# Reshaping an antibody Fv against a MarR family regulator

The starting design was an antibody Fv lying across a largely helical, acidic face of a MarR family transcriptional regulator from Actinomycetes. All structures and outcomes here are computational predictions, and none came from an assay.

Target sequence: MPPRNHTPPAELLVSLLRQGERWFTDQLTARMEDAGITPMTVAHTLVLAHLDEAGASTAELARRAGVTRQTMHRAIRQLTAEGLVYLEPGTGFPRTGLVRVTQTGTERRRKAQDILADLEDELGDHLGSETVAILRSILKMPWPKDAR

Starting heavy and light chains: VH: EVQLQESGPSLVKPSQTLSLTCSVTGDSISRGSWSWIRKFPGNKLEYMGYIRSDGRTFYHPSLKSRISITRDTSKNQYYLQLNSVTTEDTATYYCARKRLDYWGQGTSVTVSS VL: DIVLTQSPATLSVTPGDSVSLSCRASQSGPADLHWYQQKSHESPRLLIKYPSDLLSGIPSRFSGSGSGTDFTLSINSVETEDFGMYFCQQYYSNLMTFGGGTKLEIK

Co-folded model of the target and the binder:
Amino acid sequence: MPPRNHTPPAELLVSLLRQGERWFTDQLTARMEDAGITPMTVAHTLVLAHLDEAGASTAELARRAGVTRQTMHRAIRQLTAEGLVYLEPGTGFPRTGLVRVTQTGTERRRKAQDILADLEDELGDHLGSETVAILRSILKMPWPKDAR
Amino acid sequence: EVQLQESGPSLVKPSQTLSLTCSVTGDSISRGSWSWIRKFPGNKLEYMGYIRSDGRTFYHPSLKSRISITRDTSKNQYYLQLNSVTTEDTATYYCARKRLDYWGQGTSVTVSS
Amino acid sequence: DIVLTQSPATLSVTPGDSVSLSCRASQSGPADLHWYQQKSHESPRLLIKYPSDLLSGIPSRFSGSGSGTDFTLSINSVETEDFGMYFCQQYYSNLMTFGGGTKLEIK
Repeated sequence: MPPRNHTPPAELLVSLLRQGERWFTDQLTARMEDAGITPMTVAHTLVLAHLDEAGASTAELARRAGVTRQTMHRAIRQLTAEGLVYLEPGTGFPRTGLVRVTQTGTERRRKAQDILADLEDELGDHLGSETVAILRSILKMPWPKDAR
Repeated sequence: EVQLQESGPSLVKPSQTLSLTCSVTGDSISRGSWSWIRKFPGNKLEYMGYIRSDGRTFYHPSLKSRISITRDTSKNQYYLQLNSVTTEDTATYYCARKRLDYWGQGTSVTVSS
Repeated sequence: DIVLTQSPATLSVTPGDSVSLSCRASQSGPADLHWYQQKSHESPRLLIKYPSDLLSGIPSRFSGSGSGTDFTLSINSVETEDFGMYFCQQYYSNLMTFGGGTKLEIK
């Protein structure tokens, strides 16, 4: 790595974290393709990472994912078209629909989570199990806005 | 869902080699890491070792001279060989994914004359 | 080598009691400690990862805590289905180590 030159973005923590995240997503994509499963996209992650068995409204999912309702609605439409989620009509007045995960969506999320866990194991084999555990502990600490 | 099933002999004589097979369904063993664990009489668990997706192995130091874990990806099976067994190797043997989130049902092995 | 010491070895309780099971590591390390349940004639089942992360499908009466060398599994209001063996496990220095187990039994 060339030190002292004018490429500070590559050495900034934000850039290093982005590179690490990209490694996980690139590997996840490749391994899902090798298994014959359509890879996870940003839209899949935005929806499926925040959706549990109780279901949730579009507004709730947008809040959980930290995106606009418009962005979340588009992601939900994409996943609905792929058969991974569905809208369950609400009861009451006004009607509030709930997004729910299909069996196919649940299975695809599980496969993705399994692959991501395998990648963490491989990092542990490569870097040492203590190193990955320390990294996890550091990243789980509250960021300054959330320090309590 | 990942499922694992152990198979092999229930009785082995001392000084022989214990050979067990784990059959895996619901995932490919060419991905991830796959392990063997045993539970002794008295409920003590021992992690024996694992085989990685690249075929490399890691063994518990106390077993390193006697243990071999191998695989056949075309059959989606991996194997345990434990050489020179003694009555102290009598245990229930489990195969499991390395993260220990999926386990086989276990197979009881007795080492006896 | 890491040694995990679980206590008590046996815990006799009545359904409805709340209990705590202890796991103590011989060396302080990252909190890479996990809890398993093994009911009679069954395989071990992973309950909790990273001492406090409850797996999906595990009842909320189970919880885990701890860091350093001292870890605890708690069960609020024990149910009859909870009786069995409980093991802690740690992955440290590329070695997986189990505790000796705690048997949770009906009084």

Numbering runs sequentially along each chain, and binder residues are marked heavy or light. The heavy chain met the target mainly through charge. In CDR-H3, heavy Arg97 paired with target Asp114, heavy Arg99 with Asp118 and Asp121, and heavy Lys98 with Asp125, which also engaged heavy Tyr50 and Arg52. The light chain covered the next stretch, with CDR-L3 against target Ser129 and Glu130 and CDR-L2 reaching Arg136 and Lys140.

Each mutant was built on, and compared with, the best design so far, called the parent sequence.

## Light Tyr50→Phe

The predicted binding outlook for light Tyr50→Phe was negative. The tyrosine had rested against target Arg136 and hydrogen-bonded to it, whereas the mutant could not be placed reliably on the target. Phenylalanine keeps the ring and lacks only the hydroxyl, which suggests that the hydrogen bond mattered.

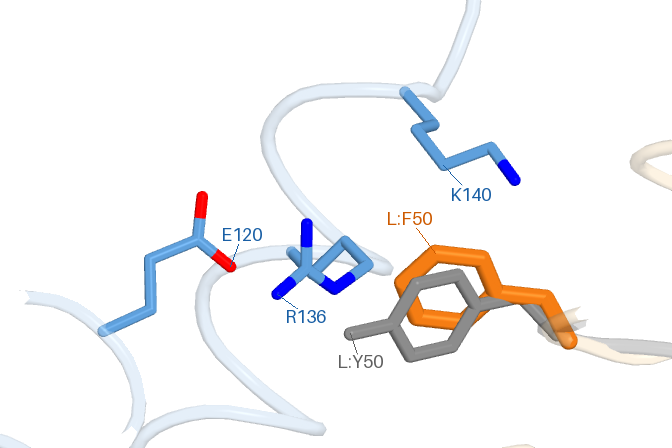
Light Tyr50→Phe is overlaid on the parent pose near target Glu120, Arg136 and Lys140, with the old side chain gray, the new one orange and target residues blue. These views use one predicted model apiece and draw its polar contacts as dashes; the discussion ignores those that don't recur across predictions.

## Light Tyr91→Arg

With light Tyr91→Arg, predicted binding weakened. The ring had lain against target Ser129, and the mutant had no dependable binding mode. Arginine might seem suited to so acidic a neighborhood, and the contacts do not explain why it fared poorly.

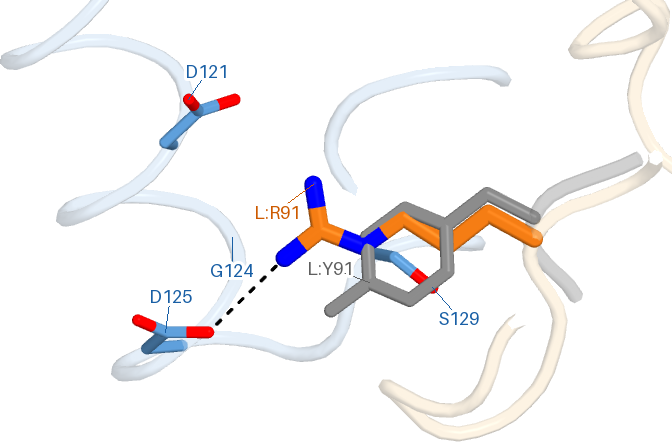
Light Tyr91→Arg is shown with target Asp121, Gly124, Asp125 and Ser129.

## Light Asp32→Met, Asp53→Gln and Tyr92→Arg

Together, light Asp32→Met, Asp53→Gln and Tyr92→Arg presumably made the binder inferior to the parent sequence. Light Asp32 had only grazed target Ala133, but light Asp53 had paired with Lys140 and light Tyr92 had leaned on Glu130. The mutant's placement was uncertain. Removing acids and adding a base near the target's basic patch may have hurt, though no one substitution could be blamed.

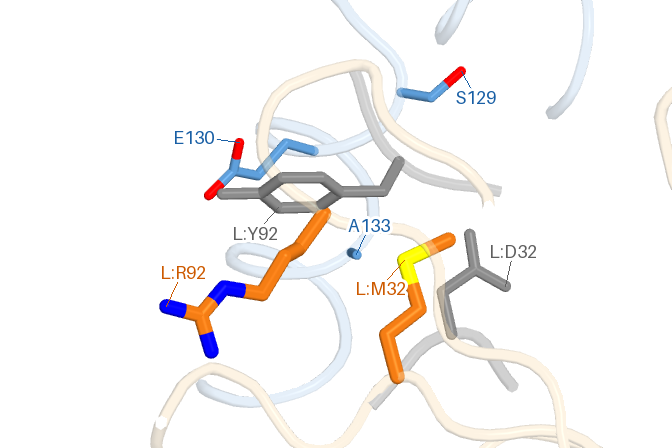
Light Asp32→Met and Tyr92→Arg appear beside target Ser129, Glu130 and Ala133.

## Heavy Arg97→Glu and light Tyr91→Asn

For heavy Arg97→Glu with light Tyr91→Asn, the modelled outlook was unfavorable. No convincing complex emerged. The heavy substitution reversed the charge that had paired with target Asp114, and the light one removed the ring from Ser129. Repulsion between acids is a plausible cause, but the effects were not separated.

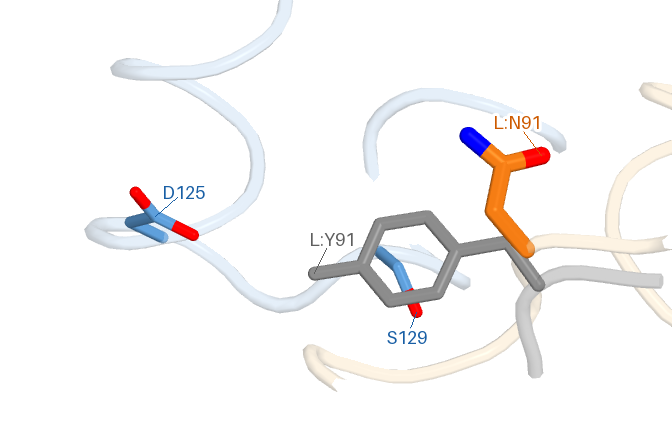
Light Tyr91→Asn is superimposed on the parent pose near target Asp125 and Ser129.

## Heavy Tyr50→Leu, heavy Arg99→Lys and light Pro30→Val

With heavy Tyr50→Leu, heavy Arg99→Lys and light Pro30→Val, computed binding declined. The model settled on no trustworthy orientation. Leucine cannot reproduce the tyrosine's hydrogen bond to target Asp125, and lysine lacks the broad guanidinium that had spanned Asp118 and Asp121. Valine might also have loosened the loop where proline met Glu130 and Ala133.

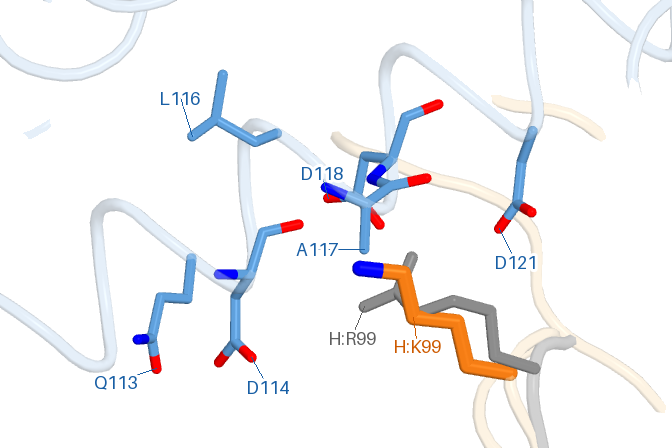
Heavy Arg99→Lys is laid over the parent pose, with target Asp114, Ala117, Asp118 and Asp121 nearby.

## Heavy Ser53→Ala, heavy Lys98→Phe and light Ser93→Asp

Heavy Ser53→Ala, heavy Lys98→Phe and light Ser93→Asp were predicted to leave the binder poorer than the parent sequence. Heavy Ser53 had been marginal, near target Glu122, while heavy Lys98 had paired with Asp125 and light Ser93 had made backbone hydrogen bonds with Ser129 and Glu130. The mutant lacked a well-defined pose. A new acid beside Glu130 or a bulky ring among carboxylates could each have contributed.

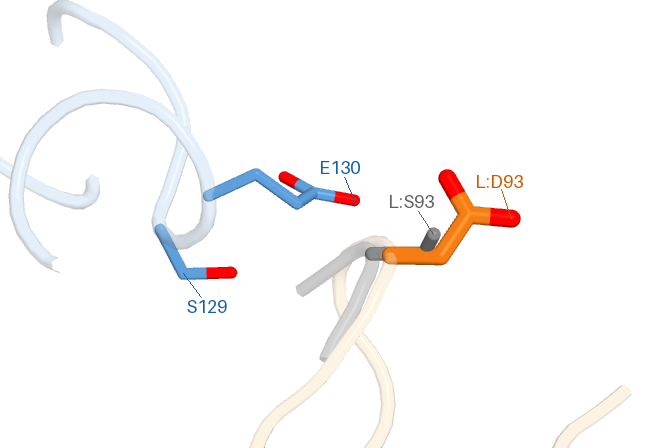
Light Ser93→Asp is overlaid on the parent pose next to target Ser129 and Glu130.

## Heavy Arg31→Leu and Gly32→Phe

The predicted outlook for heavy Arg31→Leu with Gly32→Phe was positive. Both CDR-H1 positions had scarcely reached the target. Now the leucine nestled against target Arg31, Ala35, Ile37 and Lys111, with a backbone hydrogen bond to target Arg31, and the phenylalanine lay across Asp114, Ile115 and Asp118. The pair probably helped by covering a nonpolar patch that had gone unused.

Nearby, heavy Asp27 gained a salt bridge to target Lys111, heavy Arg52 paired with Glu122, and heavy Ser33 made a backbone hydrogen bond with Asp118. Heavy Arg99 lost its bridge to Asp118, and some packing around Asp121 and Asp125 fell away. Both substitutions entered the parent sequence.

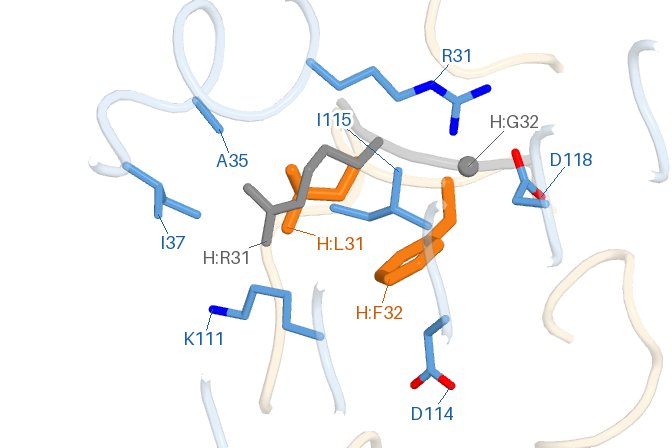
Heavy Arg31→Leu and Gly32→Phe are shown with the old binder laid onto the new pose, among target Arg31, Ala35, Ile37, Lys111, Asp114, Ile115 and Asp118.

## Heavy Lys98→Ile

With heavy Lys98→Ile, predicted binding held steady. The salt bridge to target Asp125 disappeared, and isoleucine only brushed Asp118 and Asp121. Elsewhere, heavy Arg56 paired with Glu122, heavy Asp54 came close to that same acid, and light Asp53 let go of Lys140. The lysine's bridge was apparently dispensable, perhaps because other residues also served Asp125. The substitution was not kept.

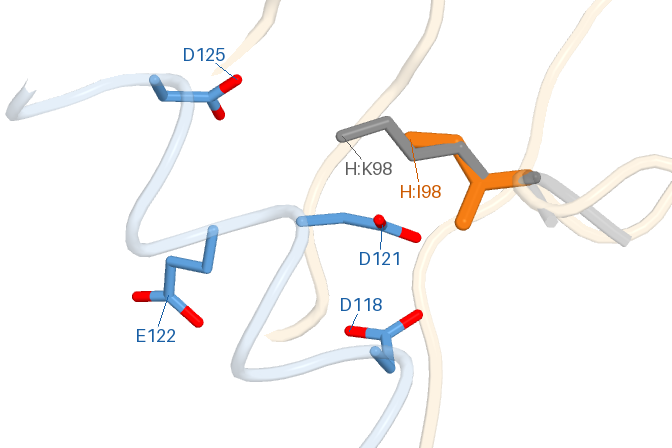
Heavy Lys98→Ile is drawn with target Asp118, Asp121, Glu122 and Asp125.

## Light Asp32→Glu, Pro51→Gln and Tyr92→Phe

As a set, light Asp32→Glu, Pro51→Gln and Tyr92→Phe presumably made the binder superior to the parent sequence. Where aspartate had skimmed target Ser129 and Ala133, the longer glutamate sat against Ala133 and formed a salt bridge with Arg136. Light Phe92 kept the ring contact with Glu130, and light position 51 had no persistent contact before or after.

Heavy Lys98 also settled against target Asp121, and light Asn94 recovered its original hydrogen bonds to Ser129. The new salt bridge is an attractive explanation, although it was not tested alone. All three substitutions were carried forward.

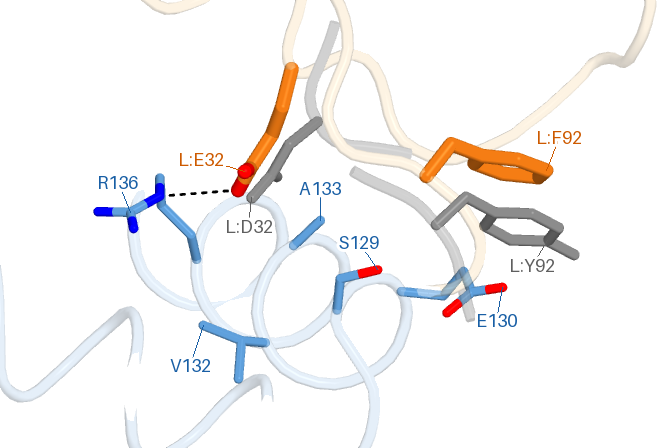
Light Asp32→Glu and Tyr92→Phe are shown beside target Ser129, Glu130, Ala133 and Arg136.

## Heavy Tyr50→Arg, heavy Arg99→Asn and light Glu32→Gly

The computed outlook for heavy Tyr50→Arg, heavy Arg99→Asn and light Glu32→Gly was strongly negative. Heavy Arg50 traded the tyrosine's packing and hydrogen bond for a salt bridge to target Asp125. Heavy Asn99 hardly reached Asp121, where arginine had formed a salt bridge while also gripping Ala117. Glycine gave up the light chain's contacts from position 32 to Ala133 and Arg136.

Links from heavy Asp27 to target Arg110 and from light Ser93 to Ser129 went too. The new charge pair apparently could not offset losses across both chains.

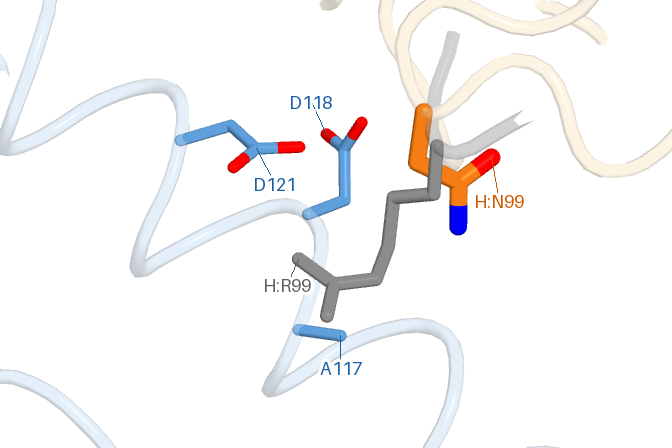
Heavy Arg99→Asn appears with target Ala117, Asp118 and Asp121.

## Heavy Lys98→Arg

With heavy Lys98→Arg, predicted binding improved. Like lysine, arginine lay against target Asp121 and paired with Asp125. Heavy Asp27 actually lost its bridge to Arg110, and heavy Ser53 its hydrogen bonds to target Arg31 and Glu122, so the contacts do not account for the gain. A guanidinium may simply meet the carboxylate with better geometry. The substitution joined the parent sequence.

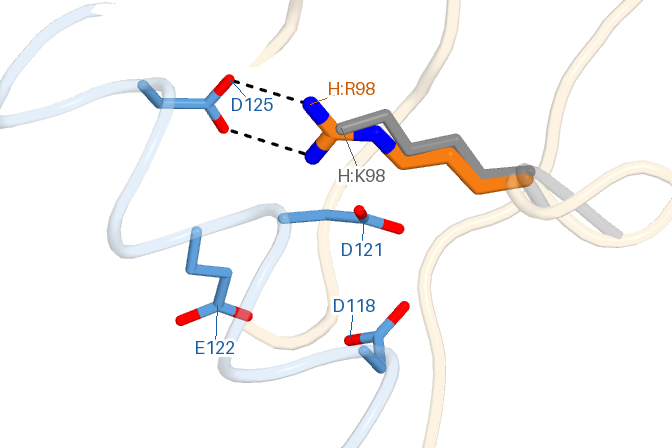
Heavy Lys98→Arg is shown among target Asp118, Asp121, Glu122 and Asp125.

## Light Tyr91→Leu

Light Tyr91→Leu presumably left the binder on par with the parent sequence. Leucine took over the contact with target Ser129, and light Asn94 added a hydrogen bond to the Gly124 backbone. An aromatic ring therefore seemed unnecessary here, but the tyrosine stayed.

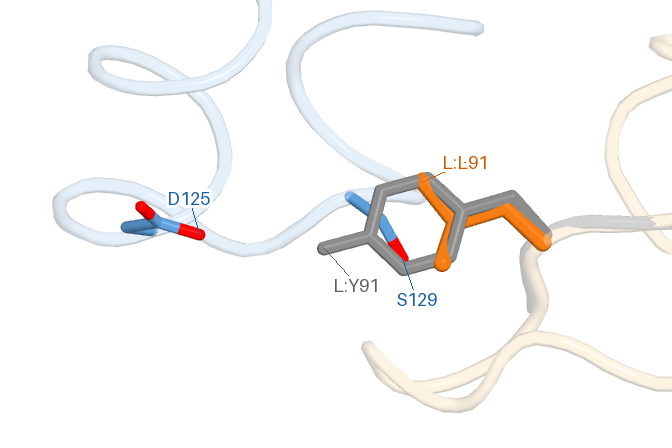
Light Tyr91→Leu is drawn beside target Asp125 and Ser129.

## Light Tyr91→Lys

For light Tyr91→Lys, the predicted outlook was neutral. Lysine kept the packing against target Ser129 and added a salt bridge to Asp121. That acid already had heavy Arg99 as a partner, which may explain why nothing was gained. Positive charge was thus tolerated here, although arginine had fared poorly in the starting design. The parent sequence was unchanged.

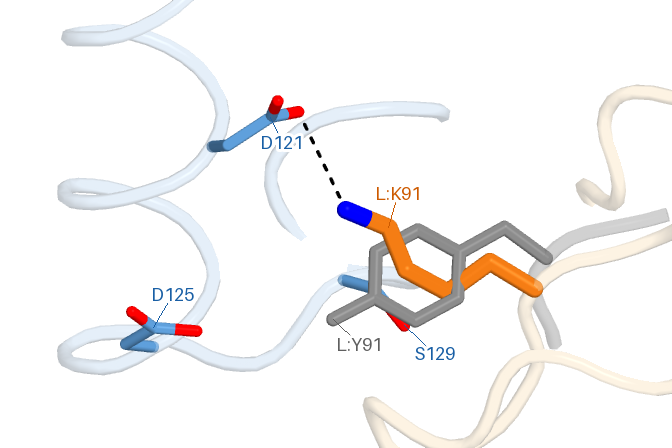
Light Tyr91→Lys appears with target Asp121, Asp125 and Ser129.

## Heavy Ser33→Pro, light Glu32→Asp and light Tyr91→Thr

With heavy Ser33→Pro, light Glu32→Asp and light Tyr91→Thr, modelled binding weakened. Proline, which has neither a hydroxyl nor a backbone NH, touched target Asp118 without the serine's hydrogen bonds. Light Asp32 still paired with Arg136 but no longer covered Ala133, and threonine fell almost out of reach of Ser129. Heavy Arg52 and light Pro30 also lost packing against Glu122 and Glu130, respectively. The cost may have been cumulative, and the substitutions were dropped.

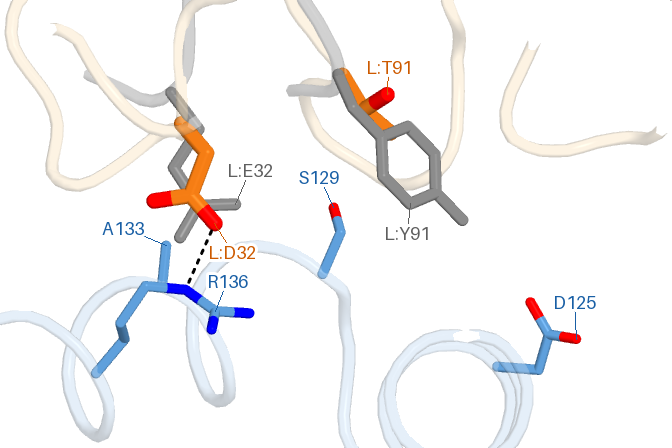
Light Glu32→Asp and Tyr91→Thr are shown with target Asp125, Ser129, Ala133 and Arg136.

## The resulting design

The best design was the heavy Lys98→Arg mutant, which also carried heavy Arg31→Leu and Gly32→Phe and light Asp32→Glu, Pro51→Gln and Tyr92→Phe. It was predicted to bind far better than the starting design, with a confidently modelled interface.

Final heavy and light chains: VH: EVQLQESGPSLVKPSQTLSLTCSVTGDSISLFSWSWIRKFPGNKLEYMGYIRSDGRTFYHPSLKSRISITRDTSKNQYYLQLNSVTTEDTATYYCARRRLDYWGQGTSVTVSS VL: DIVLTQSPATLSVTPGDSVSLSCRASQSGPAELHWYQQKSHESPRLLIKYQSDLLSGIPSRFSGSGSGTDFTLSINSVETEDFGMYFCQQYFSNLMTFGGGTKLEIK

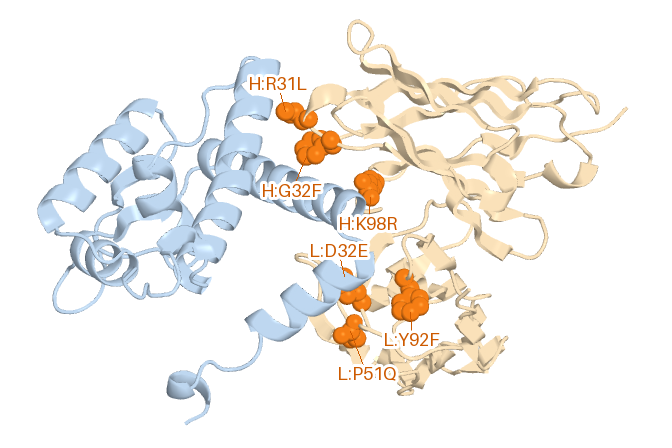
The whole final complex is shown with the target pale blue, the binder pale orange and side chains that differ from the start as orange spheres.

## What this target wants from a binder

The predictions favor arginines at heavy 97, 98 and 99, facing target Asp114, Asp121 and Asp125, with heavy Tyr50 and Arg52 completing the cover of Asp125 and Glu122. Beside this charged core they favor nonpolar bulk at heavy 31 and 32, over target Ala35, Ile37 and Ile115, and a serine at heavy 33 to hydrogen-bond with Asp118.

On the light chain, target Arg136 appears best served by a tyrosine at 50 and an acid at 32 long enough to cover Ala133 as well. Light Pro30, an aromatic ring at 92, and Ser93 and Asn94 carry the contacts around target Ser129 and Glu130. Light 91 accepted tyrosine, leucine or lysine, all able to reach Ser129.

The clearest things to avoid are removing the light Tyr50 hydroxyl and, at least in the starting background, putting arginine at light 91. Combinations that placed acids against the target's acids, replaced heavy Arg99 or shortened contacting side chains were also predicted to bind less well. An extra salt bridge was no guarantee of improvement, and the predictions favor keeping close packing alongside matched charge.